User: The target is a bacterial BlaI/MecI/CopY family transcriptional regulator.

Target sequence: MEQLTKREEEVMNKFWEKGEATVKEIIATYPEPRPSRTAISTFVKFLVDKGFLGHKPAGNNGFIYYPLIEREEYCGNNLKNVVQRYFNNSIRGVISTLVRDRKMSDDEVQELINQVIEGNHQE

Starting minibinder: MTIEEYVKKLVESGKDPEGLEIAALKYADDMLASGDVERYLRELKDLAENSKSKYVRLFATTAYEELKYSYLREKLKNQ

The two are predicted to dock like this:
């Protein structure tokens, strides 16, 4: 799965939030200041080329675009790659790094673990 | 190299209008990183309005709009 640039990710997030949309509809989701039509059209083309968006005719002119890859799938793939490449698939290593970086106490770590376990039981 | 010279090289390398727009977007990203964004905005706006070359006007318009958007977004994020 290809990595997205910052601007491609920005645009793809709009599609994950909106579902199906035209370029015009995507631009309308931005607060002021809004990006140009040329910029959004270009990033959408790149997202189609990378297999993240599909398209279908919108009638008069242009296309309706829609995600082919779910947000969770993209984010999960990136996380797996980081864990594999930099932590040798060691979940303990990831947790140790985060605990150290955040300067978490033993009690804080235990509480977080309890919350994660509790959340999984409620699914 | 001036912007006009750069655009001329792009056209000579076979870039069509879409290729010029893509290159303009990349140019805007580079200028955002430069730290003298307001000078580049003025230069790009002047070329977009006053250049005799339609290719230079297309490039400069595209780069101006993207640089302006990116610069304003960065200022808002820092507030």
């Amino acid at each position: 799965m290809e990595q997205l640039t910052k601007r491609e990710e920005e645009v793809m997030n709009k599609f994950w939030e909106k579902g199906e949309a035209t370029v015009k509809e995507i631009i309308a989701t931005y607060p002021e200041p809004r990006p140009s039509r040329t910029a959004i059209s270009t990033f959408v083309k790149f997202l189609v080329d990378k297999g993240f968006l599909g398209h279908k005719p919108a009638g008069n002119n242009g296309f309706i675009y829609y995600p082919l890859i779910e947000r969770e799938e993209y984010c999960g793939n990136n996380l797996k790659n980081v864990v594999q490449r930099y932590f040798n698939n060691s979940i303990r290593g990831v947790i140790s790094t985060l605990v150290r970086d955040r300067k978490m106490s033993d009690d804080e770590v235990q509480e977080l673990i309890n919350q994660v376990i509790e959340g999984n039981h409620q699914e | 190299m001036t912007i006009e010279e750069y655009v001329k090289k792009l056209v000579e390398s076979g870039k069509d209008p879409e290729g010029l727009e893509i290159a303009a977007l990349k140019y805007a990203d580079d200028m955002l990183a430069s730290g003298d964004v307001e000078r580049y905005l003025r230069e790009l706006k002047d070329l977009a309005e006053n250049s005799k070359s339609k290719y230079v006007r297309l490039f400069a318009t595209t780069a101006y709009e993207e640089l302006k958007y990116s610069y304003l977004r960065e200022k808002l994020k820092n507030q």

Reply: All structures and binding effects here come from computation rather than measurement.

User: What do R73I and L76M do in the binder's helix 4?

Reply: Their predicted effect is positive, and this variant becomes the reference. I73 keeps the contact with target P33, while M76 rests against that ring, which L76 only grazes. Elsewhere, binder E18 gains a salt bridge to target K45, and binder Y69 loses its hydrogen bond to target E10. Better nonpolar cover of the proline may explain the gain, but neither replacement can be credited alone.

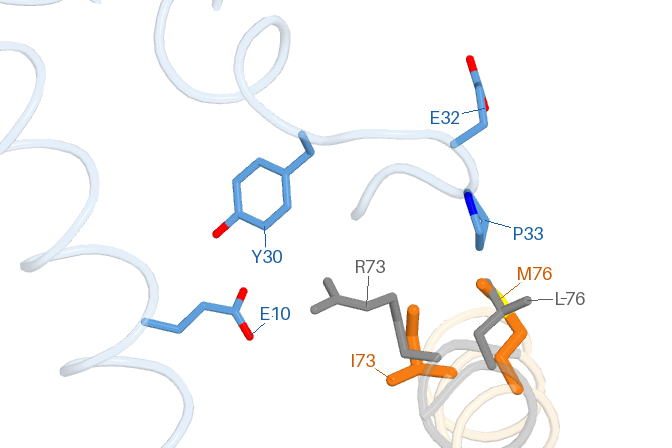
R73I and L76M near target E32 and P33, with old side chains gray, new ones orange and target residues blue. The close-ups each come from a single predicted structure, whose polar contacts are dashed; the text goes by what most predictions agree on, which may be fewer bonds.

User: How about E21P, L25H and M76A?

Reply: The calculation strongly disfavors them. In the reference, these binder positions touch target T38, A39 and T42, and P33, respectively; the variant has no reliable placement. Proline may distort helix 2, histidine adds polarity and alanine shortens the reach, though their effects cannot be separated.

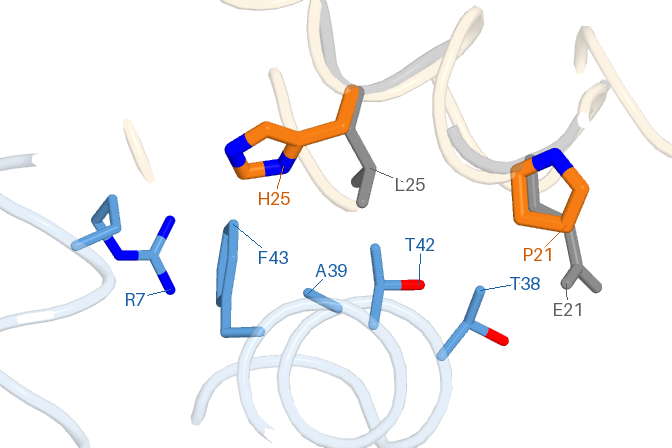
L25H and E21P laid onto the reference pose, near target T38, A39 and T42.

User: And E18L with I22K?

Reply: This pair is computed to be very unfavorable. Leucine cannot keep the salt bridge to target K45, and lysine puts a charge where isoleucine meets target F46. Either could explain why no dependable binding arrangement emerges.

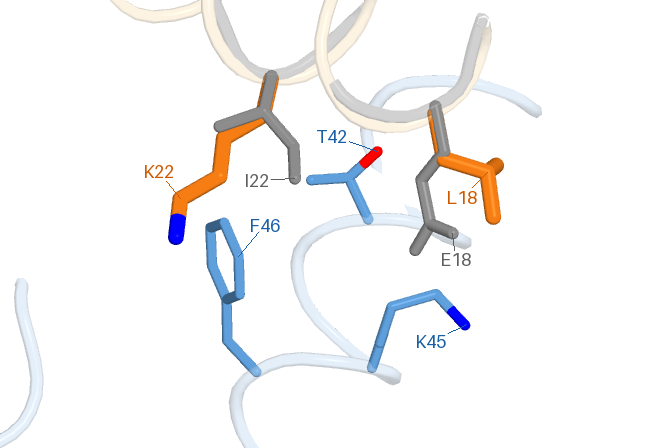
E18L and I22K on the reference pose, beside target K45 and F46.

User: What happens with E21F and E49K?

Reply: The predicted effect is strongly negative. Binder E21 lies against target T38, whereas binder E49, in helix 3, has no consistent target contact. The variant's position is uncertain, so contacts cannot show whether the bulky ring or the charge reversal matters.

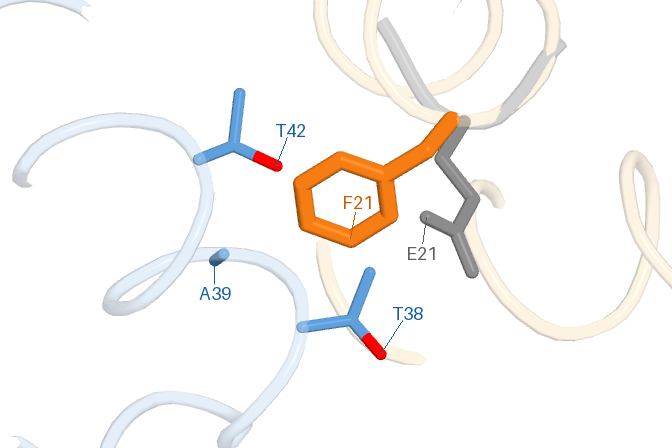
E21F on the reference pose, near target T38, A39 and T42.

User: What about E66P alone?

Reply: It is heavily disfavored by the calculation. The salt bridge to target R7 is no longer possible, and no clear complex is predicted. Proline may also disrupt helix 4, so charge need not be the whole explanation.

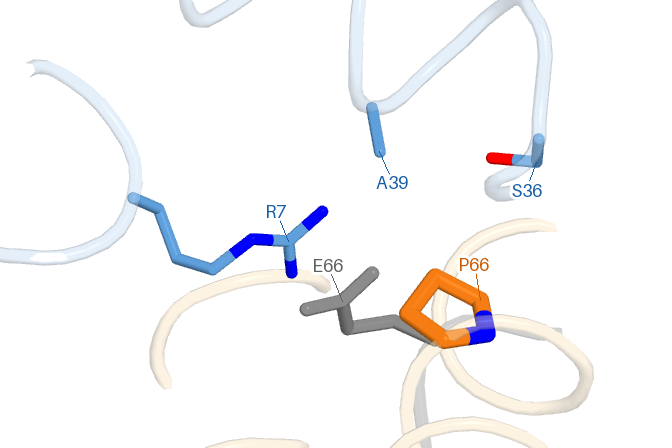
E66P on the reference pose, beside target R7 and S36.

User: How does I22M fare?

Reply: It is computed to be highly unfavorable. Isoleucine's packing against target F46 gives way to an uncertain placement. Methionine is also nonpolar but more flexible, suggesting that hydrophobicity alone is insufficient here.

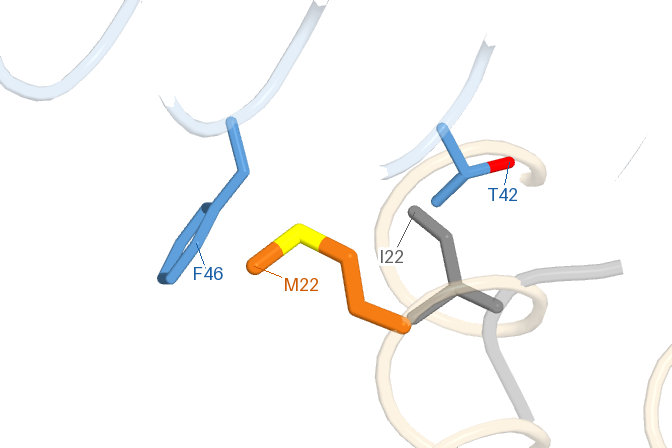
I22M with target T42 and F46.

User: What does E18Q do?

Reply: The predicted effect is about neutral, and the reference stays. Glutamine still lies against target K45 but loses the salt bridge, which suggests that this charge pair contributes little.

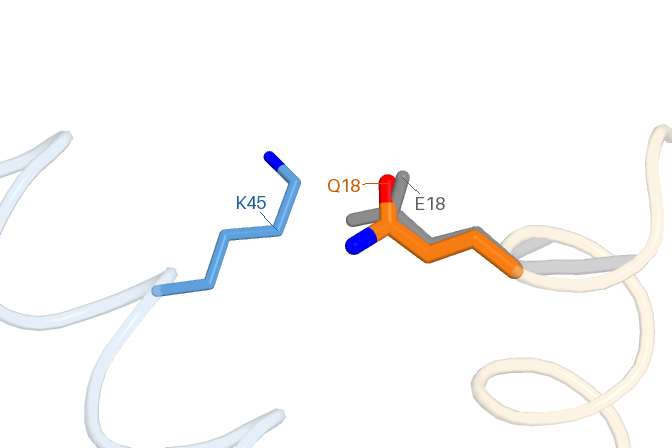
E18Q beside target K45.

User: And Y69N together with I73L?

Reply: The calculation disfavors them by a wide margin. Binder Y69 spans target R7 and the loop residues P33, R34 and P35, while binder I73 also touches P33. The variant cannot be placed reliably. Asparagine probably covers too little of the loop, although the leucine may contribute.

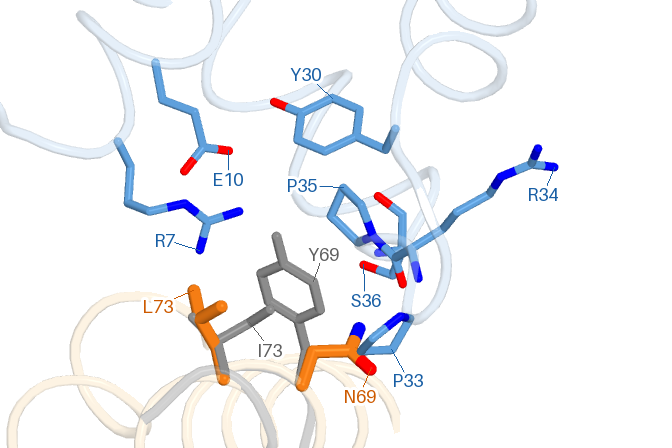
Y69N and I73L on the reference pose, near target R7, P33, R34 and P35.

User: What is the effect of I22Y?

Reply: It is computed to be favorable and is carried into the reference. Tyrosine retains the contact with target F46, adds packing against E8 and T42, and hydrogen bonds to E8 and K50. A ring tipped with a hydroxyl seems to suit this nonpolar patch with charged edges. Meanwhile, binder E65 loses its packing against target S36, and binder K77 is no longer close to the like charge of target K6.

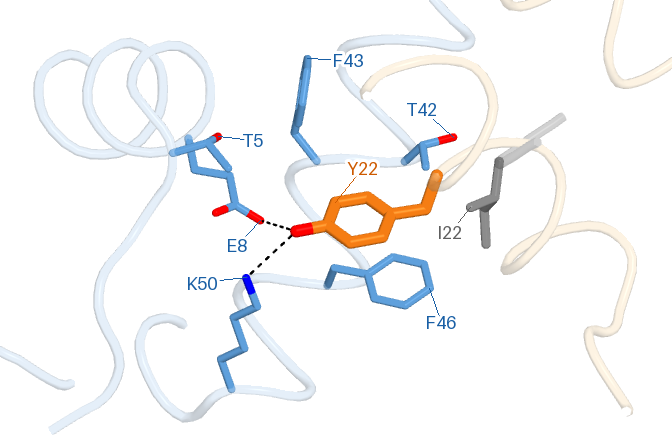
I22Y among target E8, T42, F46 and K50.

User: How about Y22L, E65K and Y69W?

Reply: Their predicted effect is sharply negative. Leucine cannot make the hydrogen bonds of binder Y22, and tryptophan may fit the target's P33 to P35 loop differently from tyrosine. Binder E65 only skims target S36. Without a trustworthy model of this complex, the cause remains open.

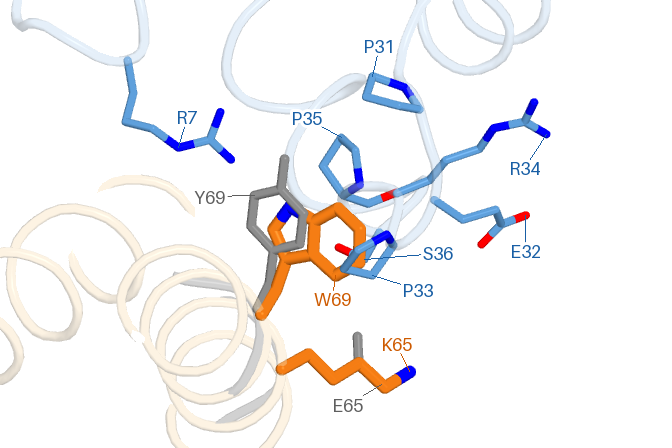
Y69W and E65K on the reference pose, near target P33, R34, P35 and S36.

User: And T62P?

Reply: It is strongly disfavored by the calculation. Binder T62 hardly reaches target T38, yet the variant has no settled placement. Lost contact explains little; more likely, proline disturbs helix 4 because it cannot donate a backbone hydrogen bond.

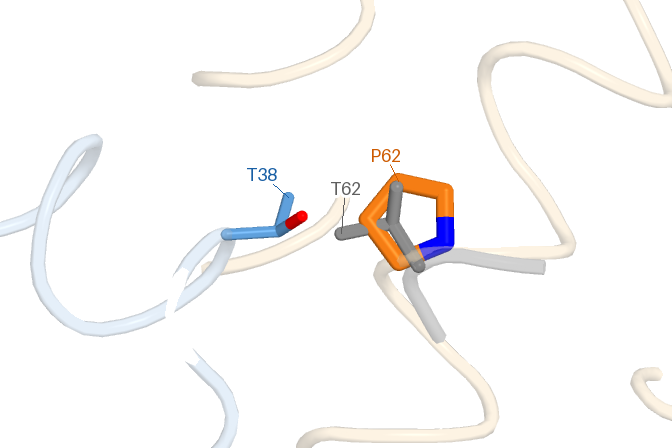
T62P near target T38.

User: What comes of E18L, E21K and E66N?

Reply: Together they are computed to be very unfavorable. These binder glutamates meet target K45, T38 and R7, respectively, and the variant docks in no convincing way. Removing acids and adding lysine may suit this lysine- and arginine-bearing surface poorly, particularly as asparagine cannot form the salt bridge to R7.

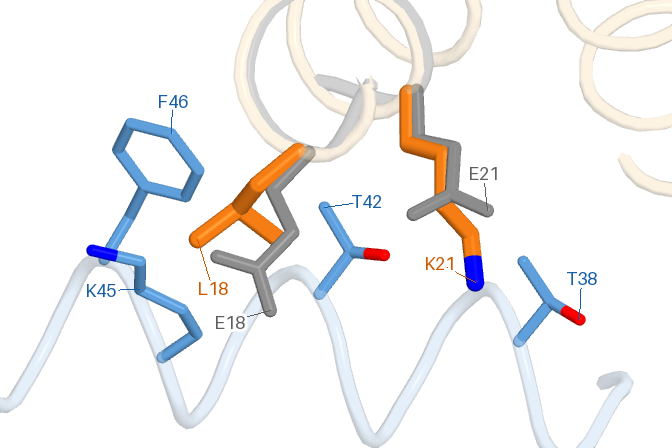
E18L and E21K on the reference pose, near target T38 and K45.

User: What about L25K with Y69E?

Reply: The predicted effect is large and negative. In the reference, binder L25 nestles against target A39, T42 and F43, and binder Y69 covers the target's P33 to P35 loop. Putting charges on both largely nonpolar patches plausibly explains why the variant finds no clear position.

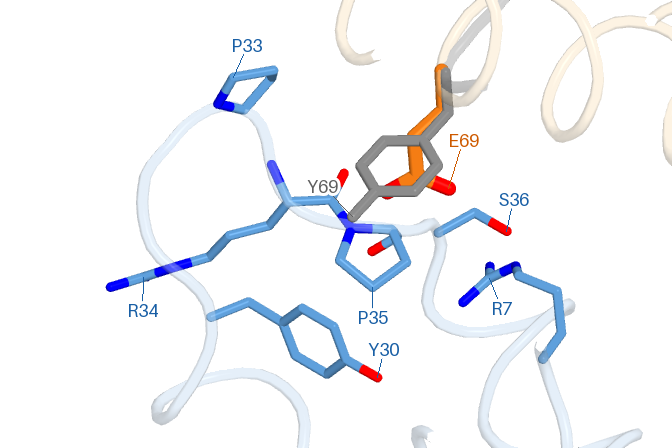
Y69E on the reference pose, beside target P33, R34 and P35.

User: How does E18W fare?

Reply: The calculation strongly disfavors it. Tryptophan keeps the contact with target K45 and adds one with D49, but binder Y22 loses its hydrogen bond to target K50. The bulky ring may gain its contact at the expense of a more useful neighboring interaction.

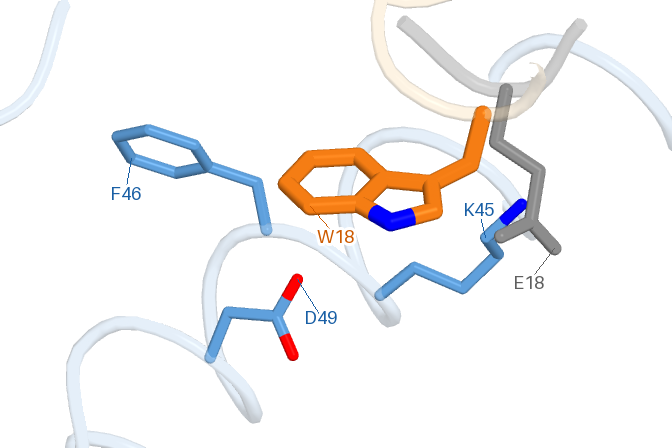
E18W with target K45, F46 and D49.

User: And E18D, E21M and I73V?

Reply: This variant is favored by the calculation and becomes the reference. Binder D18 touches target F46 as well as K45. Packing loosens at the other positions: M21 only brushes target T38 and T42, and V73 scarcely reaches target P33. The shorter acid may fit better, but no variant isolates its contribution.

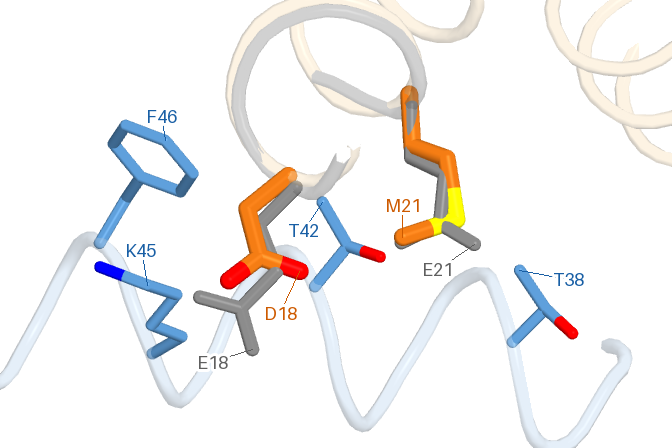
E18D and E21M near target T38, T42, K45 and F46.

User: What do D18K, Y22Q and L25V do?

Reply: They are computed to be highly unfavorable. No reliable complex emerges, and each could contribute: lysine brings a like charge toward target K45, glutamine removes the ring lying against target F46, and valine has less reach toward target A39, T42 and F43.

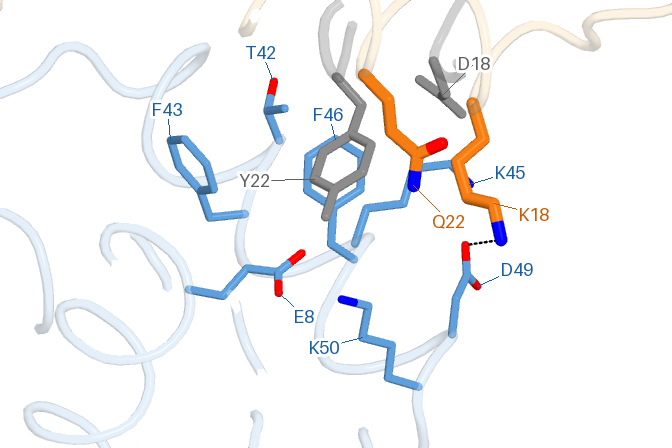
Y22Q and D18K near target E8, K45, F46 and K50.

User: Which design is best overall?

Reply: The one carrying E18D, E21M, I22Y, R73V and L76M, whose predicted effect relative to the start is strongly positive.

Its sequence: MTIEEYVKKLVESGKDPDGLMYAALKYADDMLASGDVERYLRELKDLAENSKSKYVRLFATTAYEELKYSYLVEKMKNQ

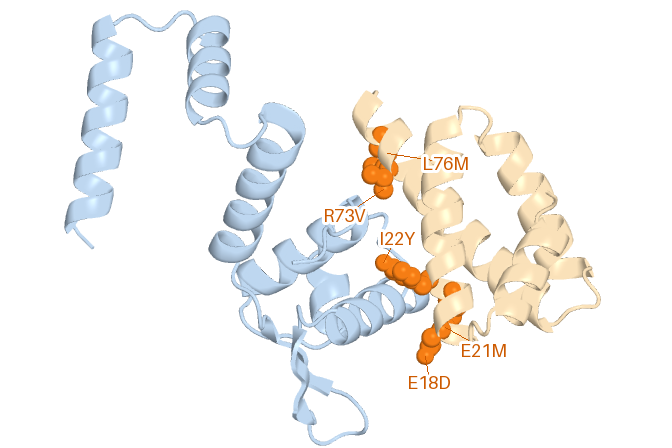
The final complex, with the target pale blue, the binder pale orange and side chains that differ from the start as orange spheres.

User: What does this target want from a binder?

Reply: The predictions favor contacts from two binder helices. On helix 2, they favor tyrosine at 22, covering target F46 while hydrogen bonding to E8 and K50, and leucine at 25 against target A39, T42 and F43. Position 18, beside target K45, suits a modest polar or acidic side chain rather than tryptophan.

On helix 4, the favored design pairs E66 with target R7, lays Y69 across the target's P33 to P35 loop, and sets nonpolar L72 and M76 against P33. The preferences at binder positions 25, 69 and 76 are less certain because they change only alongside others, and 72 is never varied.

The predictions argue against proline in these helices, methionine at 22, and combinations that put charges on the nonpolar patches or strip the acids facing the target's basic residues.